Stepwise edits to a minibinder against a DUF523 domain-containing protein

The target was a DUF523 domain-containing protein from Bacillota.

Target sequence: MKIGMSACLAGRNCKYNGKNNLNEKVMKQFENDKIILVCPEQLGGLDTPRIPCEIRSGRAVNREGTDVTEQFEQGADAAFELVKDCDLVVLQPRSPSCGASHVYDGTFSGKLVEGCGIFAKKCKMSNIPIMEAESEK

Starting binder sequence: MSRIEREVLQAIADMKAAGFSPTDVSLAEEQYERVMEDLGEAEQRRRLRIMLRVYRRMLRAKAAQ

All structures and binding outcomes here are predictions, with no experimental measurements behind them.

In step 1, the edit Q31->F in helix 2 of the binder ranked worse than the starting design. The glutamine had lain against target N127 and P129 and hydrogen-bonded to the N127 backbone. Phenylalanine cannot form that bond, but the variant had no reliably modelled binding mode, so the cause remained uncertain.

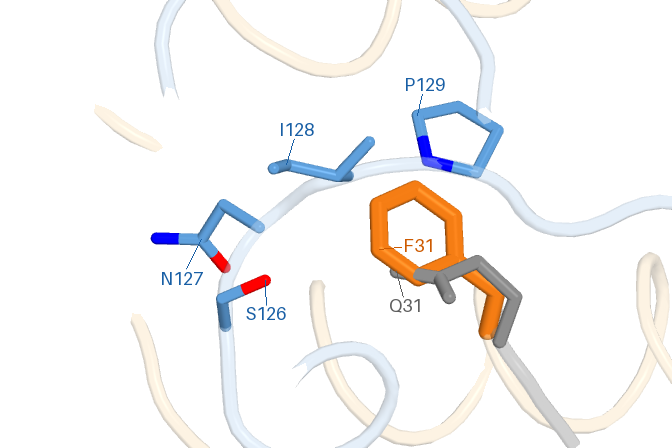
Binder edit Q31->F near target N127, I128 and P129, with the old side chain in gray, the new one in orange and target residues in blue. Throughout, dashed lines are the polar contacts of just the one model drawn; the discussion ignores those that don't recur across predictions.

Step 2 made the helix 2 edit R34->F in the starting design, and predicted affinity was much lower. The arginine had rested against target K124, M125 and N127, whereas the variant could not be placed with confidence. A rigid aromatic ring may be a poor substitute for a flexible, polar side chain on this partly polar surface.

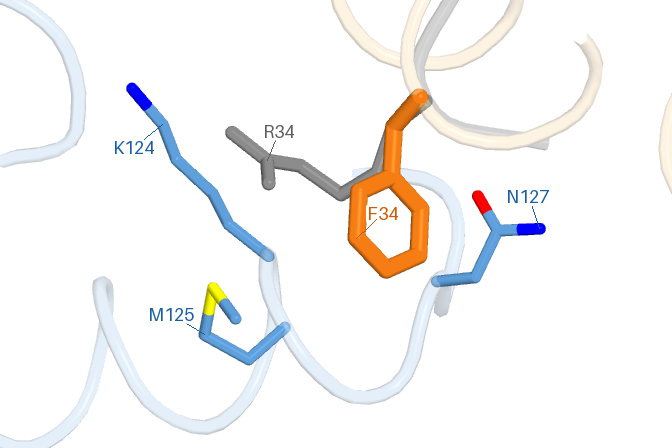
Binder edit R34->F with target K124, M125 and N127.

Step 3 combined E37->K in helix 2 with M58->S in helix 3, and the pair ranked better, becoming the current lead. Binder position 37 had no persistent target contact before or after, and both side chains at 58 only grazed target Q29 and M131. Packing was lost between binder Q31 and target N127, and between binder R34 and target M125. The contacts did not explain the gain, and neither edit could be credited alone.

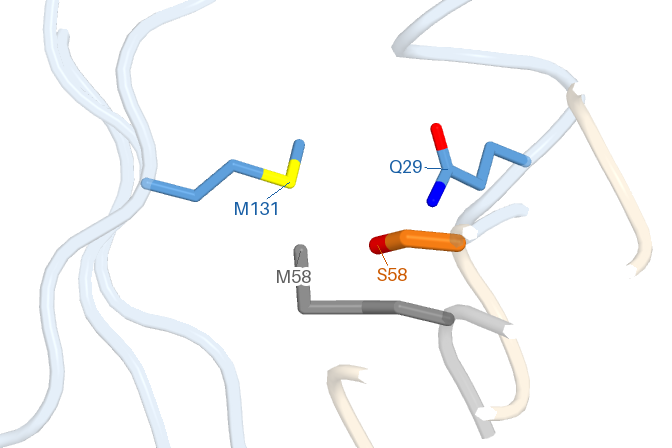
Binder edit M58->S with target Q29 and M131.

In step 4, Q31->F was applied to the current lead and ranked far worse. In this background the glutamine had packed against target P129. Although an aromatic ring can suit a proline surface, no dependable complex emerged to show whether it did so here.

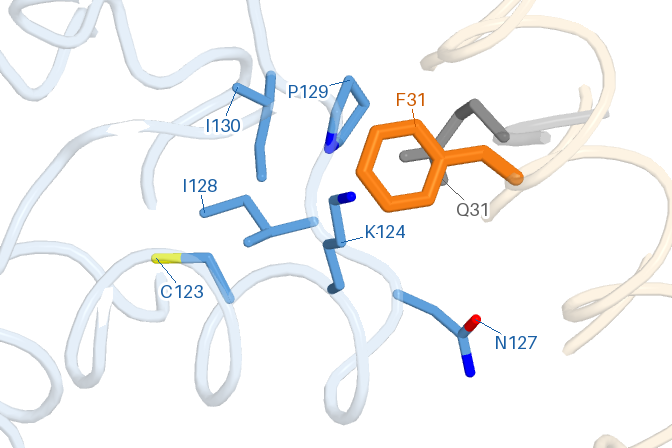
Binder edit Q31->F with target K124, N127, P129 and their neighbours.

The adjacent helix 2 edits R34->Q and V35->H, in step 5, were predicted to be very harmful. Binder R34 had hydrogen-bonded to the backbone of target K124 and lain against K124 and N127, while binder V35 only brushed N127. The variant's position on the target was uncertain. Glutamine may be too short to replace the arginine, but the histidine could also have contributed.

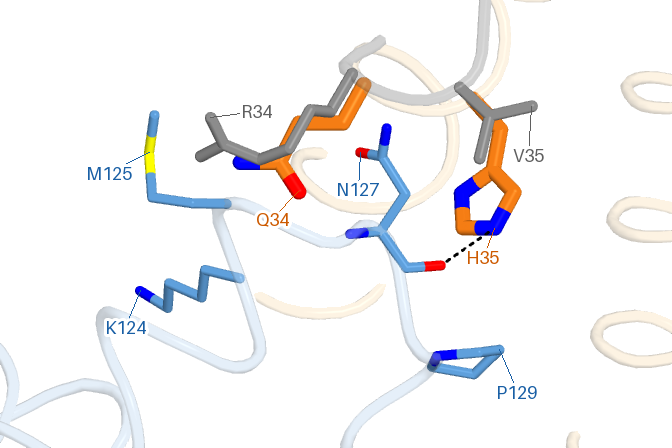
Binder edits R34->Q and V35->H with target K124, M125, N127 and P129.

Step 6 introduced D38->R in helix 2, which lowered predicted affinity. The aspartate had hydrogen-bonded to target N127. Arginine also bonded to N127, packed against it and added a hydrogen bond to the target K124 backbone, but binder R34 and L39 both lost their packing with N127. The longer side chain may have gained its contacts at its neighbours' expense.

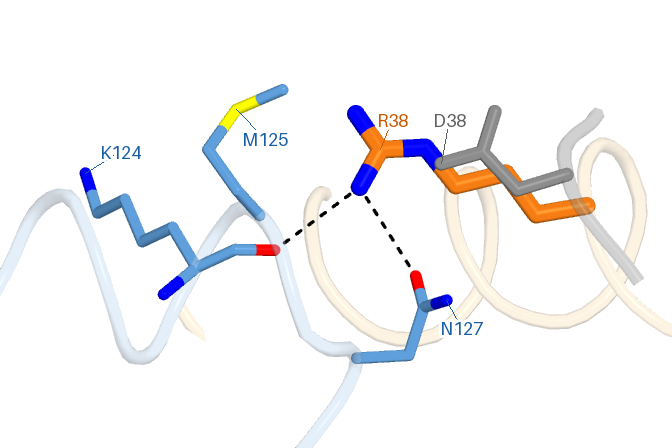
Binder edit D38->R with target K124, M125 and N127.

With R57->Q in helix 3, step 7 ranked far worse than the current lead. The arginine had formed a salt bridge with target D33, hydrogen-bonded to the Q29 backbone and lain against M1 and F30. No trustworthy complex was obtained for the variant. Glutamine is polar but shorter and uncharged, so the result suggested a need for reach, positive charge or both.

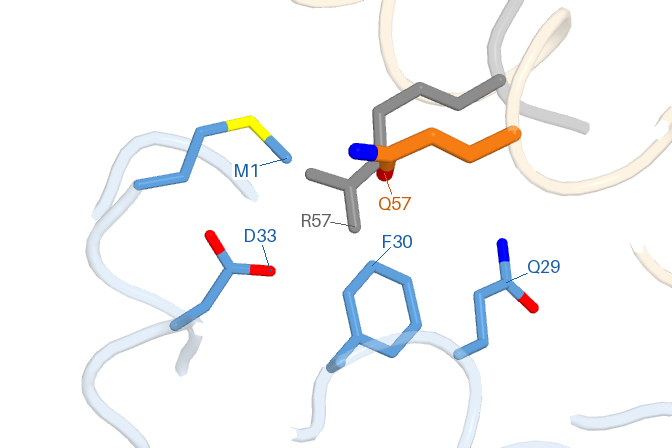
Binder edit R57->Q with target M1, Q29, F30 and D33.

In step 8, the helix 3 edit R47->L was predicted to be harmful. The arginine had made only glancing contact with target C86 and the stretch from S126 to P129, whereas leucine settled against P129. Binder S58 gained a hydrogen bond to target Q29, and binder D38 lost its bond to target N127. These mixed changes gave no clear reason for the decline.

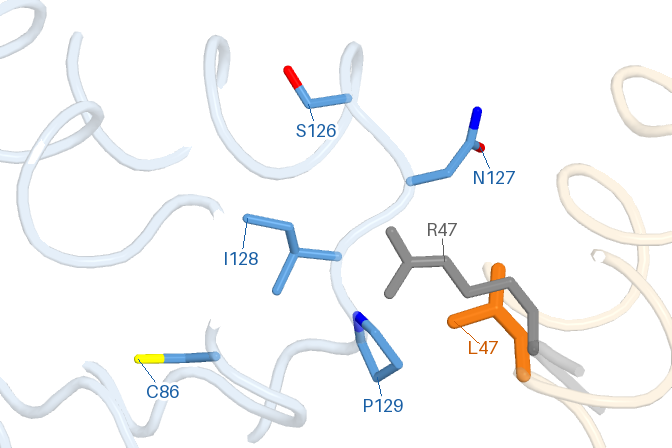
Binder edit R47->L with target C86 and S126 through P129.

Step 9 paired T23->Q with R34->H, both in helix 2, and predicted affinity fell sharply. Binder T23 had only skimmed target S101, H102 and E132, while binder R34 had engaged target K124 and N127. The new side chains could not be located reliably on the target. Histidine is shorter than arginine and usually neutral, which fitted the earlier losses at position 34, although its effect was not isolated.

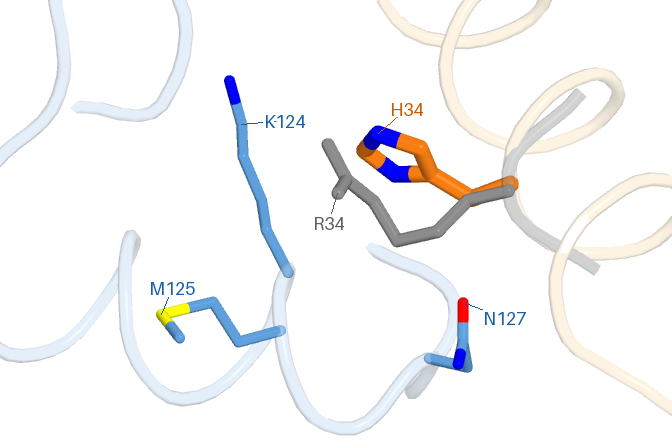
Binder edit R34->H with target K124, M125 and N127.

The helix 3 edit R57->Y, in step 10, ranked far worse. Arginine's contacts with target M1, Q29, F30 and D33 gave way to an ill-defined binding mode. Tyrosine offers a broad packing surface and a hydrogen-bonding hydroxyl, but these apparently could not replace a charged partner for D33.

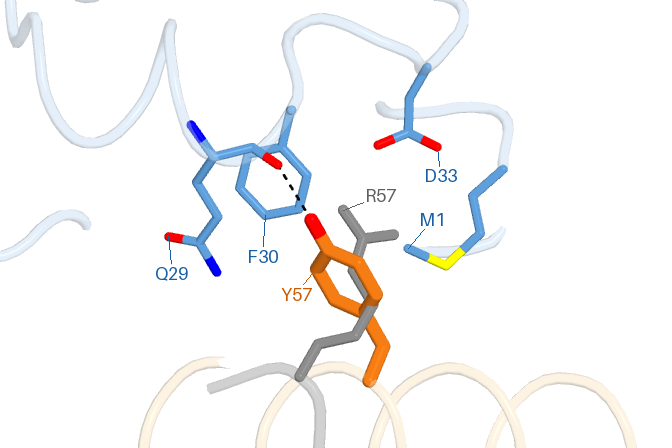
Binder edit R57->Y with target M1, Q29, F30 and D33.

In step 11, R57->M gave much lower predicted affinity. Methionine resembles the flexible aliphatic stem of arginine and could in principle lie against target M1 and F30, yet no convincing complex formed. Taken together, the glutamine, tyrosine and methionine results pointed to the charged tip of arginine, and its salt bridge to target D33, as the likely requirement.

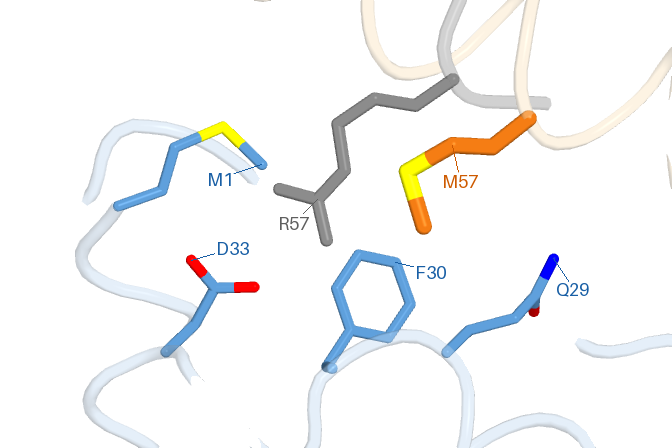
Binder edit R57->M with target M1, Q29, F30 and D33.

Step 12 joined R34->Q in helix 2 with R57->F in helix 3, a combination predicted to be strongly harmful. It removed both the arginine bonded to the target K124 backbone and the one paired with target D33, and the binder's placement became unreliable. Either loss might have sufficed, and their shares could not be separated.

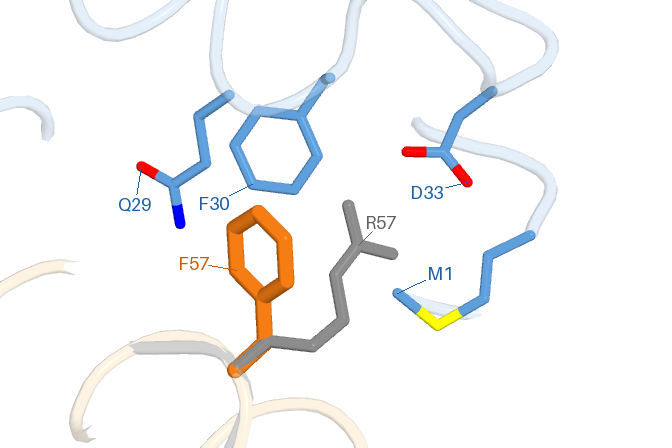
Binder edit R57->F, with the variant overlaid on the earlier design's pose, beside target M1, Q29, F30 and D33.

In step 13, D24->N near the start of helix 2 raised predicted affinity and was carried into the current lead. The aspartate had sat close to target E134, another negative charge. Asparagine instead hydrogen-bonded to E134 and to the target E132 backbone, and packed against M131. Nearby, binder S21 gained side-chain and backbone hydrogen bonds to E134, and binder T23 gained one to target S101, although binder D38 lost its bond to target N127. Exchanging a repelled carboxylate for a hydrogen-bond donor of similar size probably let this end of the helix settle onto the target.

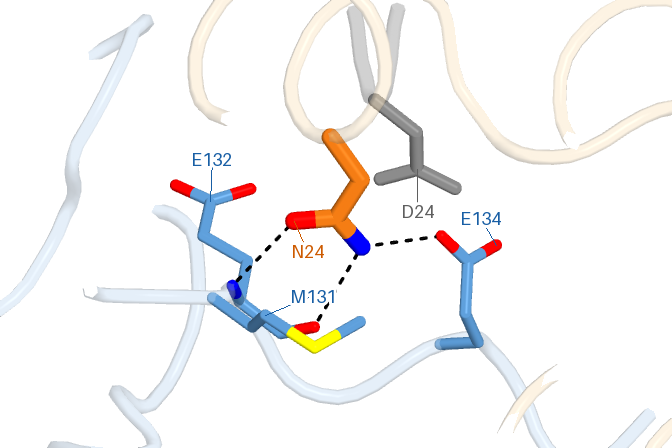
Binder edit D24->N with target M131, E132 and E134.

Step 14 made the edit F20->Y in the loop before helix 2, and it ranked worse. Phenylalanine had rested against target E134, but tyrosine kept only marginal contact. The added hydroxyl may have shifted the ring away without finding a compensating hydrogen bond.

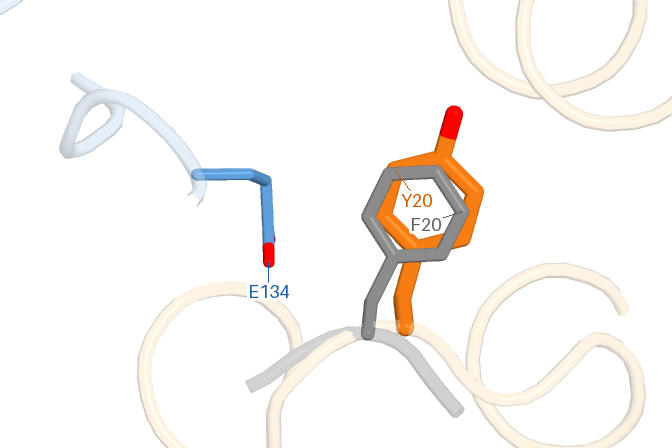
Binder edit F20->Y with target E134.

In step 15, Q31->F in helix 2 ranked better and became part of the current lead. Glutamine had hydrogen-bonded to the target N127 backbone and touched P129, whereas phenylalanine gave up the bond and spread across N127, I128 and P129. The background differed from that of step 4 only by D24->N, so that edit reversed the outcome. One interpretation was that broader packing paid off only once the polar contacts around target E134 held the helix in place.

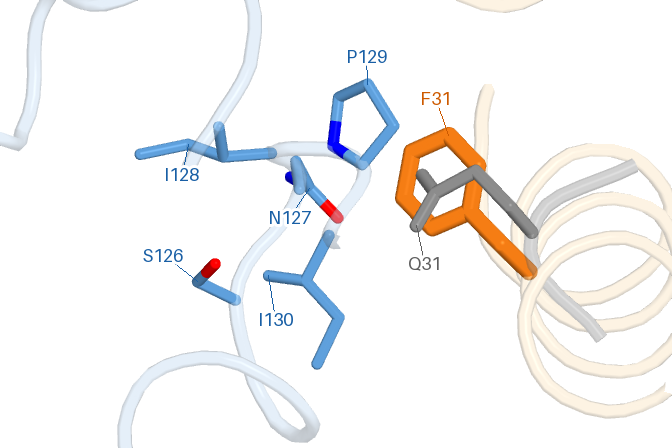
Binder edit Q31->F with target S126 through I130.

Step 16 combined N24->Y in helix 2 with R57->H in helix 3, and predicted affinity was far lower. Binder N24 had bonded to target E134 and the E132 backbone, and binder R57 had paired with target D33 while touching M1. The variant had no well-defined fit. A bulky tyrosine could have disrupted the first site and a mostly neutral histidine the second, but neither was tested alone.

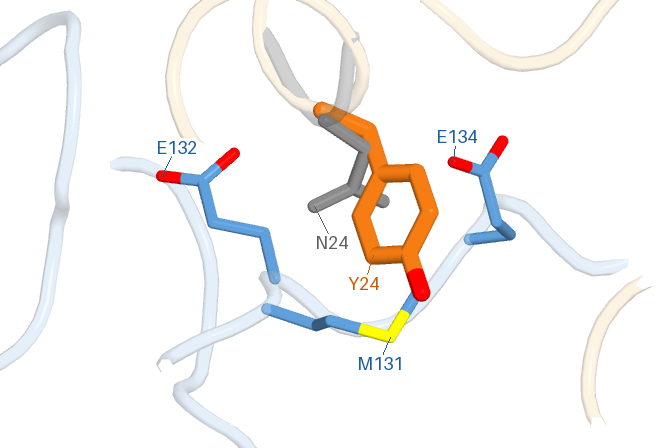
Binder edit N24->Y, with the variant overlaid on the earlier design's pose, beside target M131, E132 and E134.

In step 17, T23->V in helix 2 and A61->E in helix 3 together ranked far worse. Valine kept threonine's packing with target S101 and E132 but lacked the hydroxyl that had bonded to S101. Glutamate, like alanine, lay against target Q29. Binder F20 also lost its packing with target E134, as did binder Q65 with target K25. The missing hydrogen bond was a plausible contributor, though the new charge at position 61 could not be excluded.

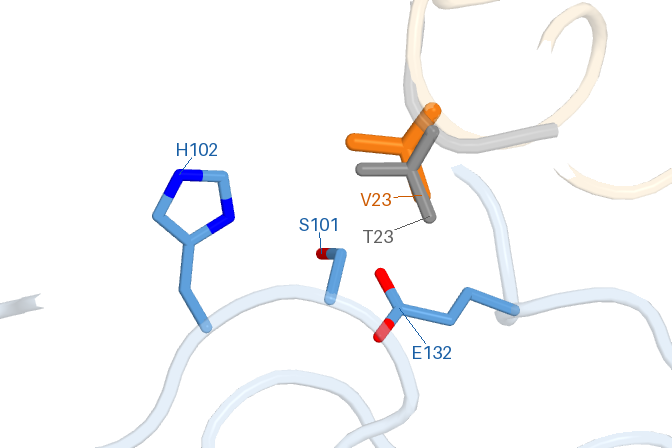
Binder edit T23->V with target S101, H102 and E132.

The best design overall came from step 15 and carried D24->N, Q31->F, E37->K and M58->S. It ranked far better than the starting design, and its interface was modelled with confidence.

Final binder sequence: MSRIEREVLQAIADMKAAGFSPTNVSLAEEFYERVMKDLGEAEQRRRLRIMLRVYRRSLRAKAAQ

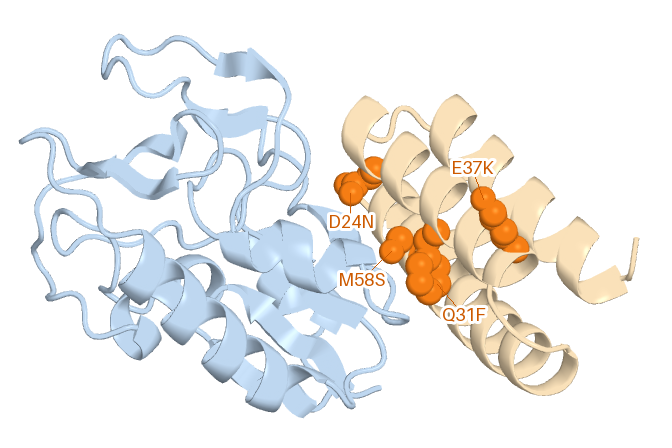
The whole final complex, with the target in pale blue, the binder in pale orange and the side chains that differ from the start as orange spheres.

Overall, the predictions favored a binder with two polar anchors and hydrophobic packing between them. One anchor was a small, neutral hydrogen-bond donor, N24, facing target E134 and the E132 backbone, supported by the hydroxyls of binder S21 and T23 and the ring of F20. The other was the long, positively charged R57, paired with target D33. Between them, binder L27 lay against target A100, I130 and M131, and binder V54 against target M1 and L88, although neither was varied. Binder F31 covered target N127 through P129, but was favored only with N24 present. Arginine was preferred at position 34, where it ended up bonded to the target S126 backbone. Binder S58 ultimately bonded to target Q29, though its predicted benefit was never separated from that of K37.

The predictions argued against a negative charge beside target E134, uncharged replacements for binder R57, phenylalanine at 34 and tyrosine at 20. Other replacements for R34, and the loss of threonine at 23, were disfavored only as parts of paired edits. Arginine at 38 and leucine at 47 also ranked worse despite adding local contacts, so a new contact was best weighed against what the rest of the modelled interface lost.